Researcher: How does a binder grip a surface where greasy side chains sit among charged and polar ones? It has to cover the hydrocarbon without stranding a charge. That is the problem on UPF0145 protein GX808_05335, from a Syntrophomonadaceae bacterium, and our starting point is an 82-residue minibinder.

Target sequence: MIITTTQTIENRSIQEYLGLVAGESIMEAHAAKEILNGIANNKDEASEIYKSKMTQARLSAIAEMIAKAEKMGADAIVAIGFNYQVIHDEMLMFATSGTAVKLAESALSM

Starting binder: SNEEKELRRKEKIREYAQGFLEIFKELGKEKVAKAISELLEESDKLSAKELKERQEKIYDDKDDPMGKYFAIAFRFMIQQLN

Co-folded model of the target and the binder:
């Protein structure tokens, strides 16, 4: 499966638009507060923990989106976007979305 | 500069390894988590390309149905660094 932030895929025409796919990952309040407290007390260690947890959330949300697109029979996900949202000062939600599509075979048969 | 871009690229690729380490620890995949941890310990000696290639091999585990999605997600994140 091909995934991209662009609306099109070079040398591959879109045959069918299957619809929206999305994935979400939420960092619970306890984990978020521990990360922020770590930053206050030890910048270098807190920075590494924070980056690791944020990256984990992104990867989990992206994997969920890909799994949903595959269940739809998609060849690709185009127009992928990302968003972070802080909920009630206590939770961080990472969300991703995109458009699941089927691709034409003509570019692949070349 | 191009040198600064490559150092920043390598730093981001290392951050992905740290994120995956946490995922595989939580999944109880200790063998995979150990492989990532060992890769991180030697990562200062590796190029961005080598660090990427080593990670792709780790995540694309044929015996894990979820490995397929993590490998795809990793490749996508790498593409966003260009």
């Amino acid at each position: 499966m091909i995934i991209t932030t662009t609306q099109t895929i070079e040398n591959r025409s879109i045959q069918e638009y299957l619809g929206l796919v999305a994935g979400e990952s939420i960092m619970e309040a306890h984990a978020a507060k521990e990360i922020l407290n770590g930053i206050a007390n030890n910048k270098d260690e807190a920075s590494e923990i924070y980056k690791s947890k944020m990256t984990q959330a992104r990867l989990s949300a992206i994997a969920e989106m890909i799994a949903k697109a595959e269940k739809m029979g998609a060849d690709a996900i185009v127009a992928i976007g990302f968003n972070y949202q802080v909920i009630h000062d206590e939770m961080l939600m990472f969300a991703t979305s995109g458009t699941a599509v089927k691709l034409a075979e003509s570019a692949l048969s070349m | 500069s191009n040198e600064e871009k490559e150092l920043r690229r390598k730093e981001k690729i290392r951050e992905y390894a740290q994120g995956f380490l946490e995922i595989f620890k939580e999944l109880g995949k200790e063998k995979v988590a150990k492989a990532i941890s060992e890769l991180l310990e030697e990562s200062d000696k590796l190029s961005a390309k080598e660090l990427k290639e080593r990670q792709e091999k780790i995540y694309d585990d044929k015996d894990d149905p979820m490995g397929k999605y993590f490998a795809i997600a990793f490749r996508f994140m790498i593409q966003q660094l260009n």

Modeller: The site is mostly one target helix, carrying Leu59, Ile62 and Ile66, with nearby strand and loop residues. The binder meets it with helices 1 and 4. Every structure and outcome here is computed, and none is confirmed by experiment.

Researcher: Verdict on changing binder Lys68 to Ile and Ala73 to Phe, both in helix 4?

Modeller: Predicted to be detrimental, so the starting design remains the current lead. Lys68 forms a salt bridge with target Glu70, and Ala73 rests against target Ile62. The variant has no reliable pose. Ile cannot pair with a charge, and Phe may be too bulky for the space, but either could be responsible.

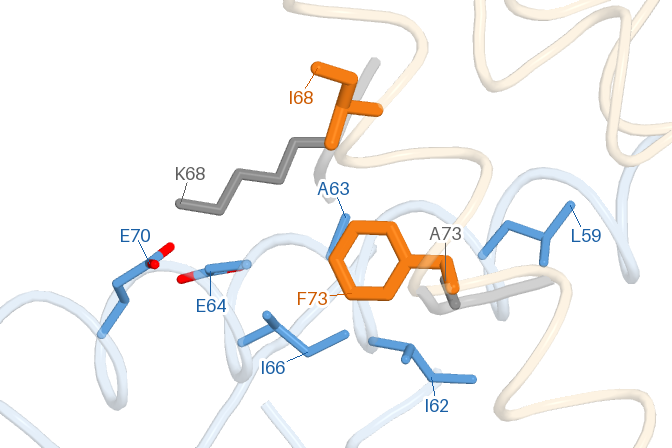
Ala73 to Phe and Lys68 to Ile, overlaid on the earlier pose near target Ile62 and Glu70, with old side chains gray, new ones orange and target residues blue. Each close-up shows one of several predicted models, with close polar atoms joined by dashes; some don't hold up in repeat predictions, and the text doesn't count them.

Researcher: For binding, is Glu15 to Asp in the binder's helix 1 an upgrade or a downgrade?

Modeller: A predicted downgrade, and it is dropped. Glu15 only grazes target Lys51 and Thr55, yet with Asp no convincing complex emerges. Asp keeps the charge but is shorter and less comfortable in a helix, which may matter more than those faint contacts.

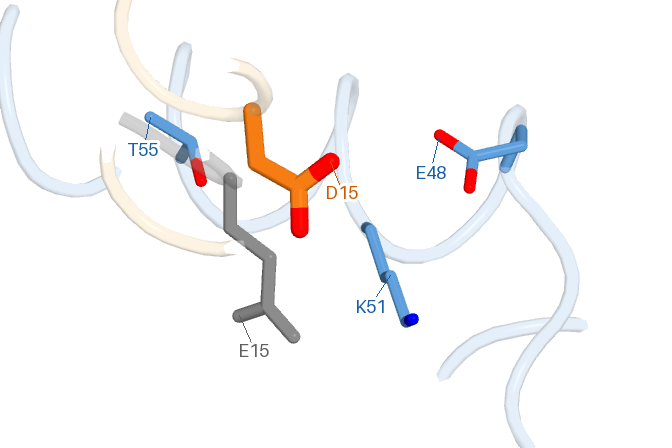
Glu15 to Asp, with target Glu48, Lys51 and Thr55.

Researcher: How does binding shift, if at all, with binder Gly19 to Ala and Ile72 to Lys?

Modeller: It shifts upward in the prediction, making this the current lead. In helix 1, Gly19 hardly reaches the target, whereas Ala packs against its Thr55 and Gln56. In helix 4, Lys72 gives up Ile's contact with target Ile3, keeps Ile66 and forms a salt bridge with Glu70. Lysine's hydrocarbon stem and charged tip suit such a boundary, and Ala favors helices, so both may help. Elsewhere, binder Tyr16 gains contact with target Thr55, while binder Glu26 loses its hydrogen bond to target Gln56.

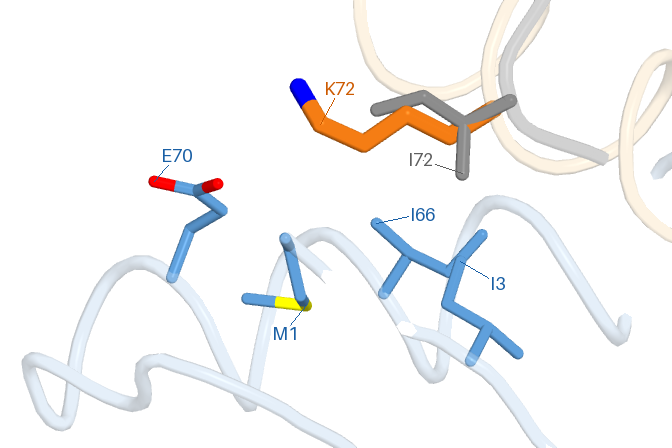
Ile72 to Lys, with target Ile3, Ile66 and Glu70.

Researcher: Verdict on binder Tyr69 to Ile, in helix 4?

Modeller: Beneficial, by the prediction, and Ile69 joins the current lead. Tyr lies across target Ala63, Ile66, Ala67 and Glu70, and Ile keeps all but Glu70. A compact, nonpolar side chain plausibly fits that shallow patch better. The contacts alone don't explain the gain, since binder Ala73 and Met77 also lose some packing.

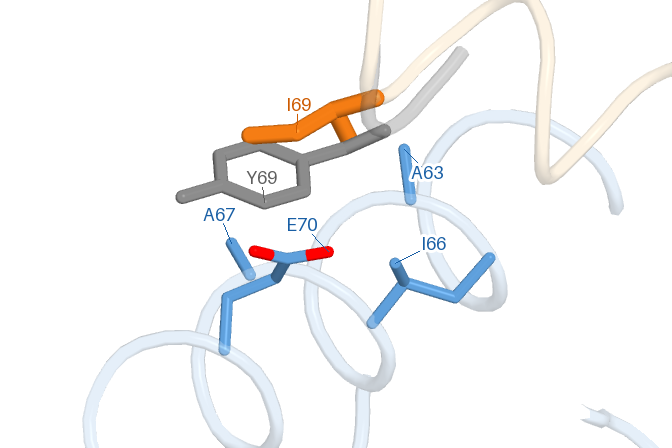
Tyr69 to Ile, with target Ala63, Ile66, Ala67 and Glu70.

Researcher: Are binder Phe70 to Tyr and Met77 to Glu, along that same helix, an upgrade or a downgrade?

Modeller: A predicted upgrade, and both carry forward. Tyr70 sits on target Ala63 just as Phe does. Met77 touches target Leu59 and Ile62, while Glu packs against Ile62 and Arg58 and forms a salt bridge with that arginine. The charge pair is an appealing explanation, though this variant can't separate the changes. Binder Tyr16 also picks up target Leu59.

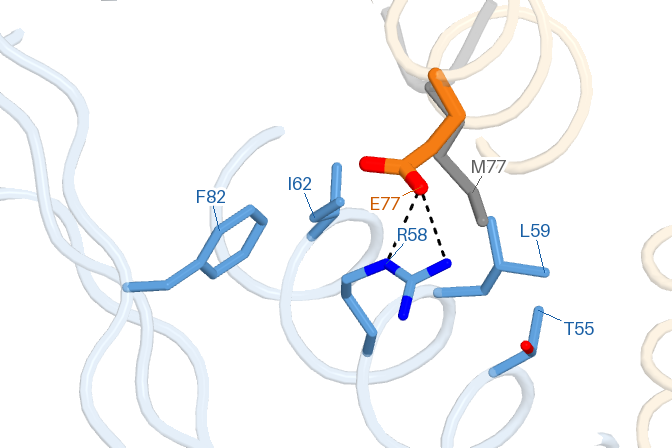
Met77 to Glu, with target Arg58, Leu59 and Ile62.

Researcher: Which way does binding move with Glu11 to Tyr, Tyr16 to Val and Ile23 to Ser in the binder's helix 1?

Modeller: Sharply downward, as modelled, so the current lead stays. Glu11 has no lasting contact, but Tyr16 covers target Thr55 and Leu59, and Ile23 covers Gln56 and Leu59. The variant has no dependable pose. Shrinking both side chains probably uncovers Leu59, although no single change can be blamed.

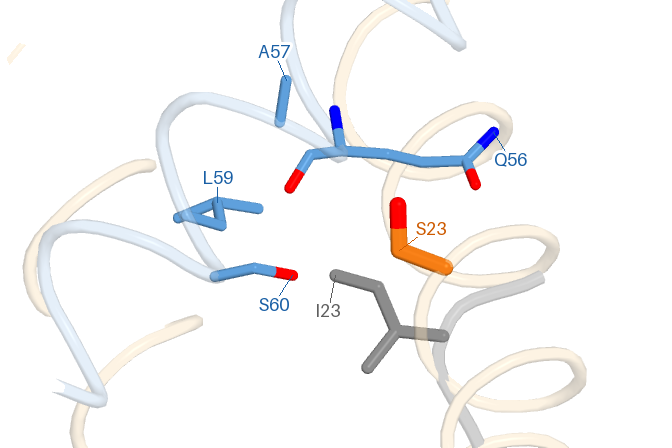
Ile23 to Ser, overlaid on the earlier pose beside target Gln56 and Leu59.

Researcher: Verdict on binder Gly67 to Ser with Ile69 to Thr?

Modeller: Detrimental in the prediction, and neither is kept. Binder position 67 makes no regular contact either way. Thr69 retains the packing on target Ala63, Ile66 and Ala67 and even adds a hydrogen bond to Glu70. That bond may not repay putting a polar group on a nonpolar patch, though Ser could also contribute.

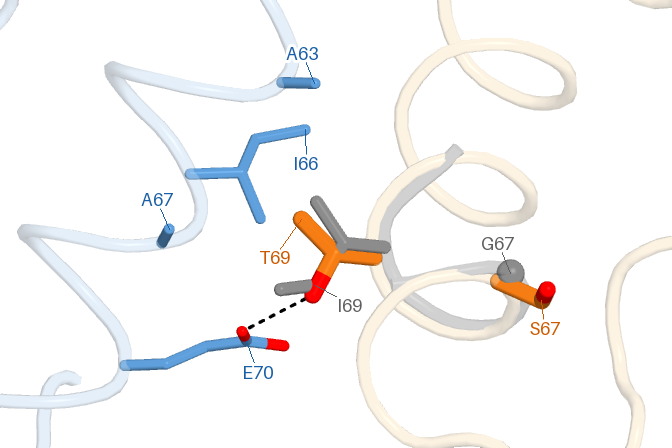
Ile69 to Thr and Gly67 to Ser, with target Ala63, Ile66, Ala67 and Glu70.

Researcher: Is binder Glu77 to Leu an upgrade or a downgrade?

Modeller: A large predicted downgrade, so Glu stays. The salt bridge to target Arg58 and the packing on Arg58 and Ile62 disappear, leaving Leu without a stable partner. The binder moves to a different pose, and its Tyr16 leaves target Leu59. Since this change comes alone, it suggests that the charge pair helps hold the binder in register.

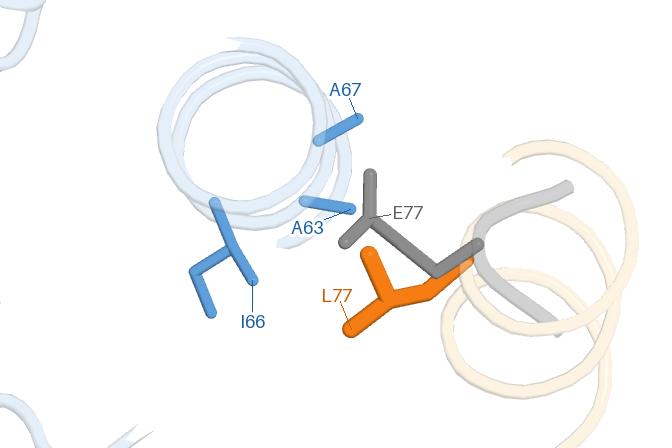
Glu77 to Leu, with the old binder laid onto the new pose near target Ala63, Ile66 and Ala67.

Researcher: Can you tell me how binding shifts with binder Glu11 to Gln, Ala19 to Met and Glu77 to Ser?

Modeller: It is predicted to fall steeply, and all are discarded. No trustworthy pose is found. Position 11 has no regular contact to lose, but Met may crowd target Thr55 and Gln56 where Ala fits, and Ser cannot supply the salt bridge to target Arg58. Their shares are unknown.

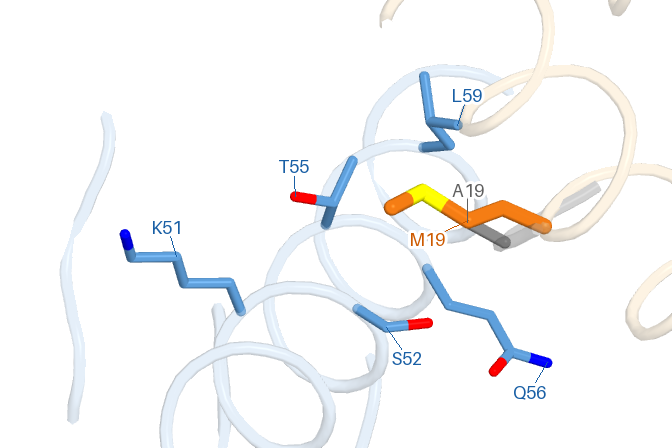
Ala19 to Met, with target Ser52, Thr55 and Gln56.

Researcher: Verdict on binder Gln18 to Glu and Phe76 to Arg?

Modeller: Predicted to be strongly detrimental, leaving the current lead in place. Gln18, in helix 1, just brushes target Ser52. Phe76, in helix 4, nestles against target Ile3, Thr5 and Ile62. The variant fails to dock convincingly. Pushing a charge into that largely hydrophobic hollow is the likelier cause, though it isn't isolated.

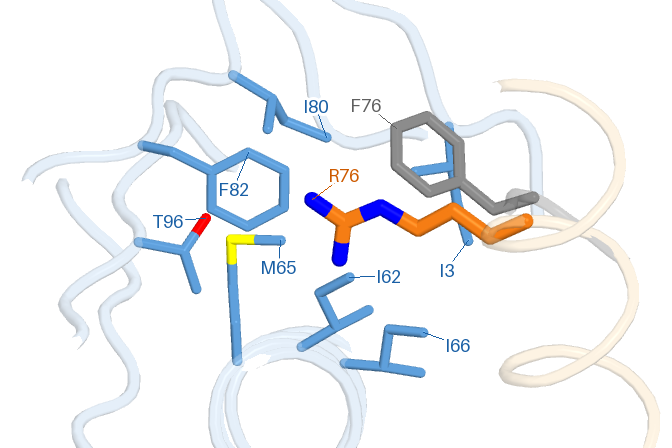
Phe76 to Arg, overlaid on the earlier pose among target Ile3, Ile62, Ile80 and Phe82.

Researcher: Upgrade or downgrade for binder Phe20 to Ile, in helix 1?

Modeller: Neither, a sideways move in the prediction, and Phe stays. Both side chains pack on target Leu59. Binder Tyr16 and Ile23 lose touch with that leucine, while binder Tyr70 gains it, along with target Ser60. This contact apparently doesn't require an aromatic ring.

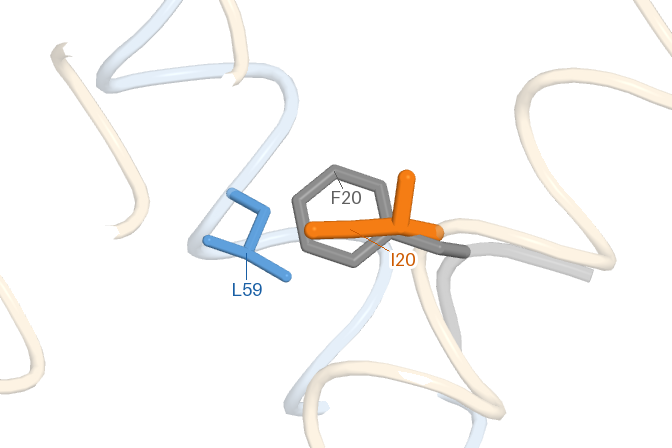
Phe20 to Ile, with target Leu59.

Researcher: How does binding respond to binder Lys12 to Glu, Phe20 to Met and Glu56 to Phe?

Modeller: It shifts upward, as computed, and the current lead takes all three. Met20 keeps the contact with target Leu59, and its flexible chain may settle there more easily. Binder positions 12, in helix 1, and 56, in helix 3, have no consistent target contact before or after. Binder Glu26 regains its hydrogen bond to target Gln56 as binder Glu22 loses packing there. The contacts don't reveal which change helps.

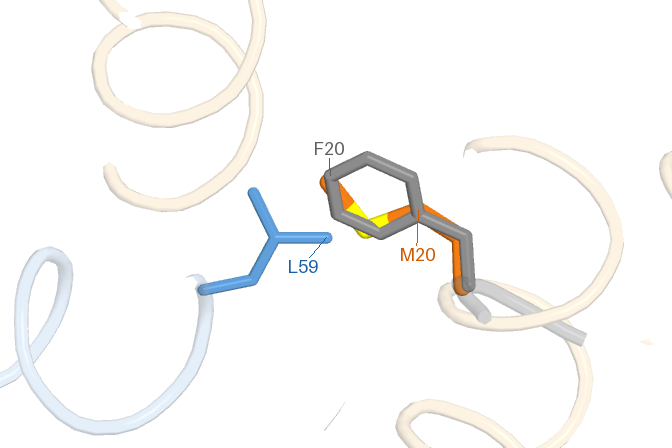
Phe20 to Met, with target Leu59.

Researcher: Verdict on binder Glu15 to Trp and Ala73 to Ile?

Modeller: Heavily detrimental in the prediction, so both are left behind. In the current lead, Glu15 lies against target Lys51 and Ala73 against target Ile62, while the variant has no credible pose. As with Phe earlier, a larger residue at 73 may prop the helices apart. But Trp also removes an acid beside a lysine, so the cause is uncertain.

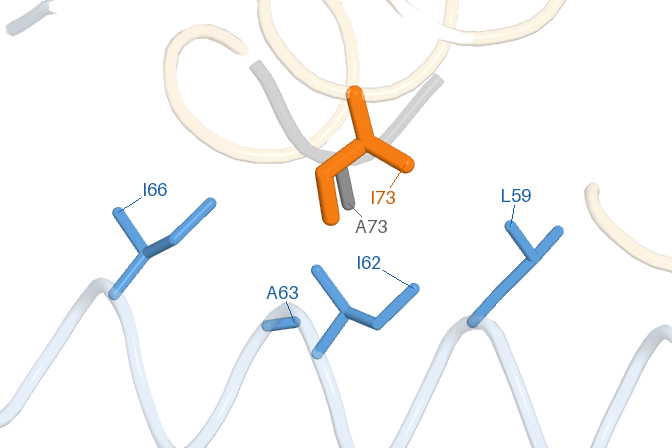
Ala73 to Ile, with target Leu59, Ile62, Ala63 and Ile66.

Researcher: Are Arg14 to Ile and Tyr16 to Ile in the binder an upgrade or a downgrade?

Modeller: Neither, with predicted binding about level, so the current lead stands. Position 14 stays clear of the target. Tyr16 packs on target Thr55 and Leu59, whereas Ile only skims Leu59. Binder Glu26 loses its hydrogen bond, but binder Glu22 and Glu77 gain packing on target Gln56 and Leu59 respectively, perhaps compensating. The tyrosine looks replaceable.

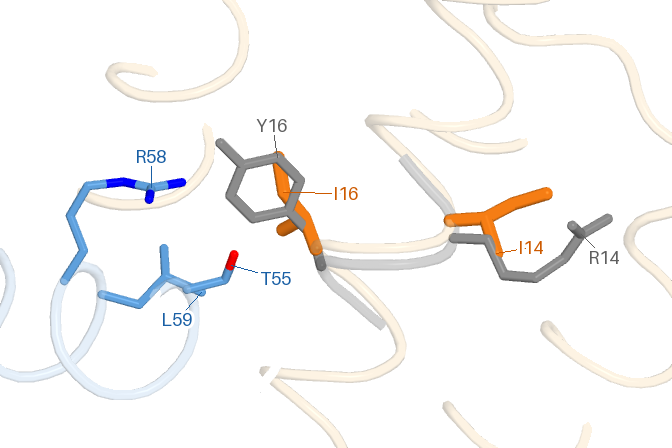
Tyr16 to Ile and Arg14 to Ile, with target Thr55, Arg58 and Leu59.

Researcher: What shift, if any, comes with binder Met20 to Trp and Glu22 to His?

Modeller: A large downward one is predicted, and neither is kept. Met20 packs on target Leu59 and Glu22 lightly touches target Gln56, but the variant finds no well-defined pose. Position 20 accepts Phe, Ile and Met, so Trp may exceed the available room, although His cannot be ruled out.

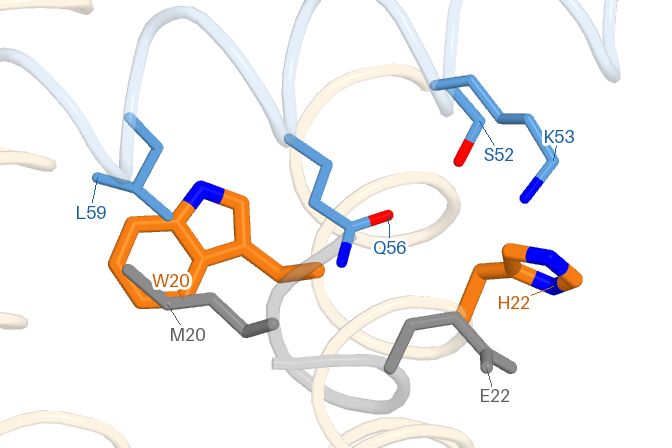
Met20 to Trp and Glu22 to His, with target Gln56 and Leu59.

Researcher: Verdict on binder Ser37 to Glu, in helix 2?

Modeller: Neutral, as predicted, and Ser is retained. Neither residue makes a lasting target contact, so the added charge presumably has little to act on.

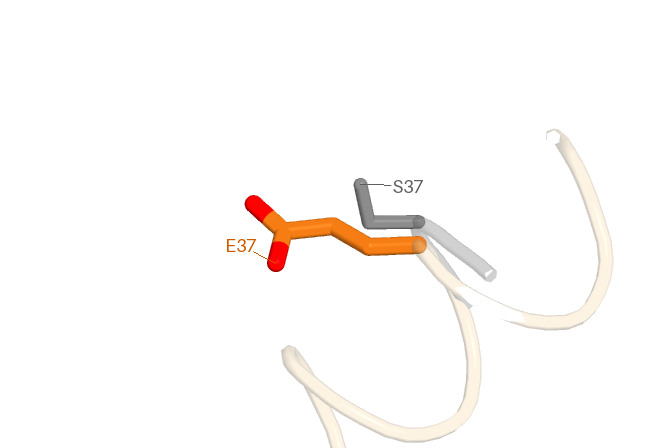
Ser37 to Glu, with no target residue close enough to be drawn.

Researcher: Upgrade or downgrade for binder Glu22 to Val with Glu77 to Lys?

Modeller: A severe predicted downgrade, and the current lead is unchanged. No reliable complex forms. Val replaces a residue that scarcely meets target Gln56, while Lys replaces the acidic partner of target Arg58 with a like charge. Repulsion there would fit, though Val's poorer suitability for helices may add to it.

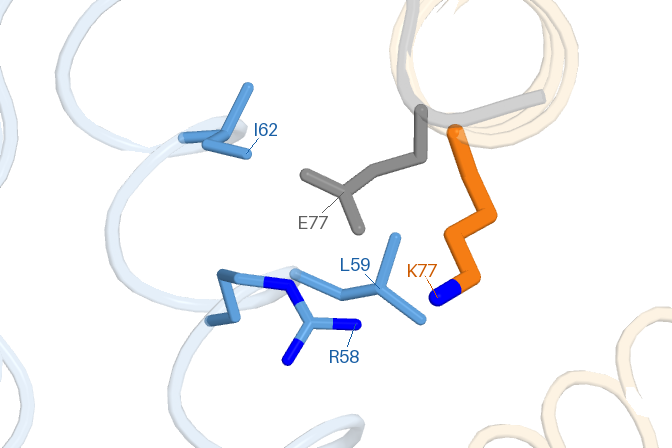
Glu77 to Lys, overlaid on the earlier pose beside target Arg58, Leu59 and Ile62.

Researcher: How does binding shift with binder Met20 to Phe and Glu77 to Trp?

Modeller: Far downward in the prediction, so neither carries forward. Phe20 still meets target Leu59. Trp77 packs on target Arg58 and Ile62 and reaches Phe82, but the salt bridge is gone. So are binder Glu15's contact with target Lys51 and binder Glu26's hydrogen bond. Phe20 appears in earlier leads, which points toward position 77, where extra packing seems a poor substitute for the charge pair.

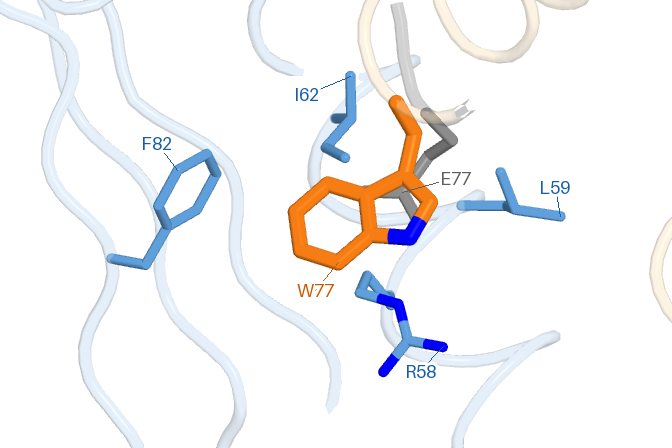
Glu77 to Trp, with target Arg58, Ile62 and Phe82.

Researcher: Which design comes out best overall?

Modeller: The current lead, with Glu12, Ala19, Met20, Phe56, Ile69, Tyr70, Lys72 and Glu77 as its new residues. Its predicted binding is far better than the start's, and its interface is modelled with confidence.

Final binder: SNEEKELRRKEEIREYAQAMLEIFKELGKEKVAKAISELLEESDKLSAKELKERQFKIYDDKDDPMGKIYAKAFRFEIQQLN

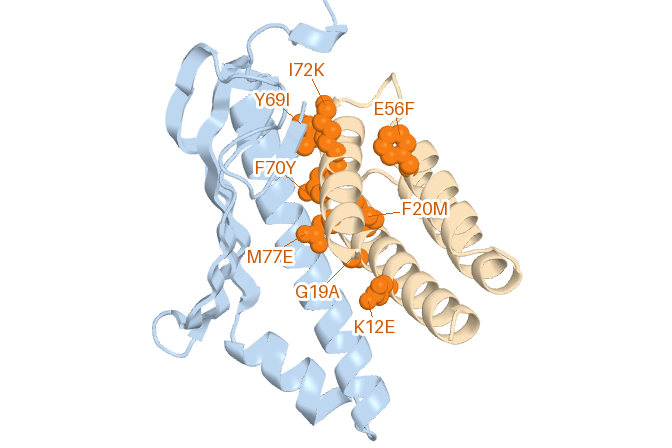
The final complex, with the target pale blue, the binder pale orange and side chains that differ from the start as orange spheres.

Researcher: So what does this target want from a binder?

Modeller: The predictions favor a snug hydrophobic center with matched charges at its edges. On binder helix 1, that means small Ala19 against target Thr55 and Gln56, and moderately sized nonpolar residues at 20 and 23 over target Leu59, assisted by Tyr16. Binder Glu15 lies beside target Lys51, and binder Glu26 hydrogen-bonds to target Gln56.

On binder helix 4, they favor compact Ile69 over target Ala63, Ile66 and Ala67, an aromatic at 70 on target Ala63, and small Ala73 against target Ile62. Binder Phe76 fills the hollow formed by target Ile3, Thr5, Ile62, Ile80 and Phe82. At the edges, binder Lys72 pairs with target Glu70, and binder Glu77 with target Arg58.

The clearest things to avoid in the binder, going by single changes, are giving up Glu77 and shortening Glu15. Combined changes also caution against bulk at 19 or 73, Trp at 20, polar residues at 23 or 69, and a charge at 76.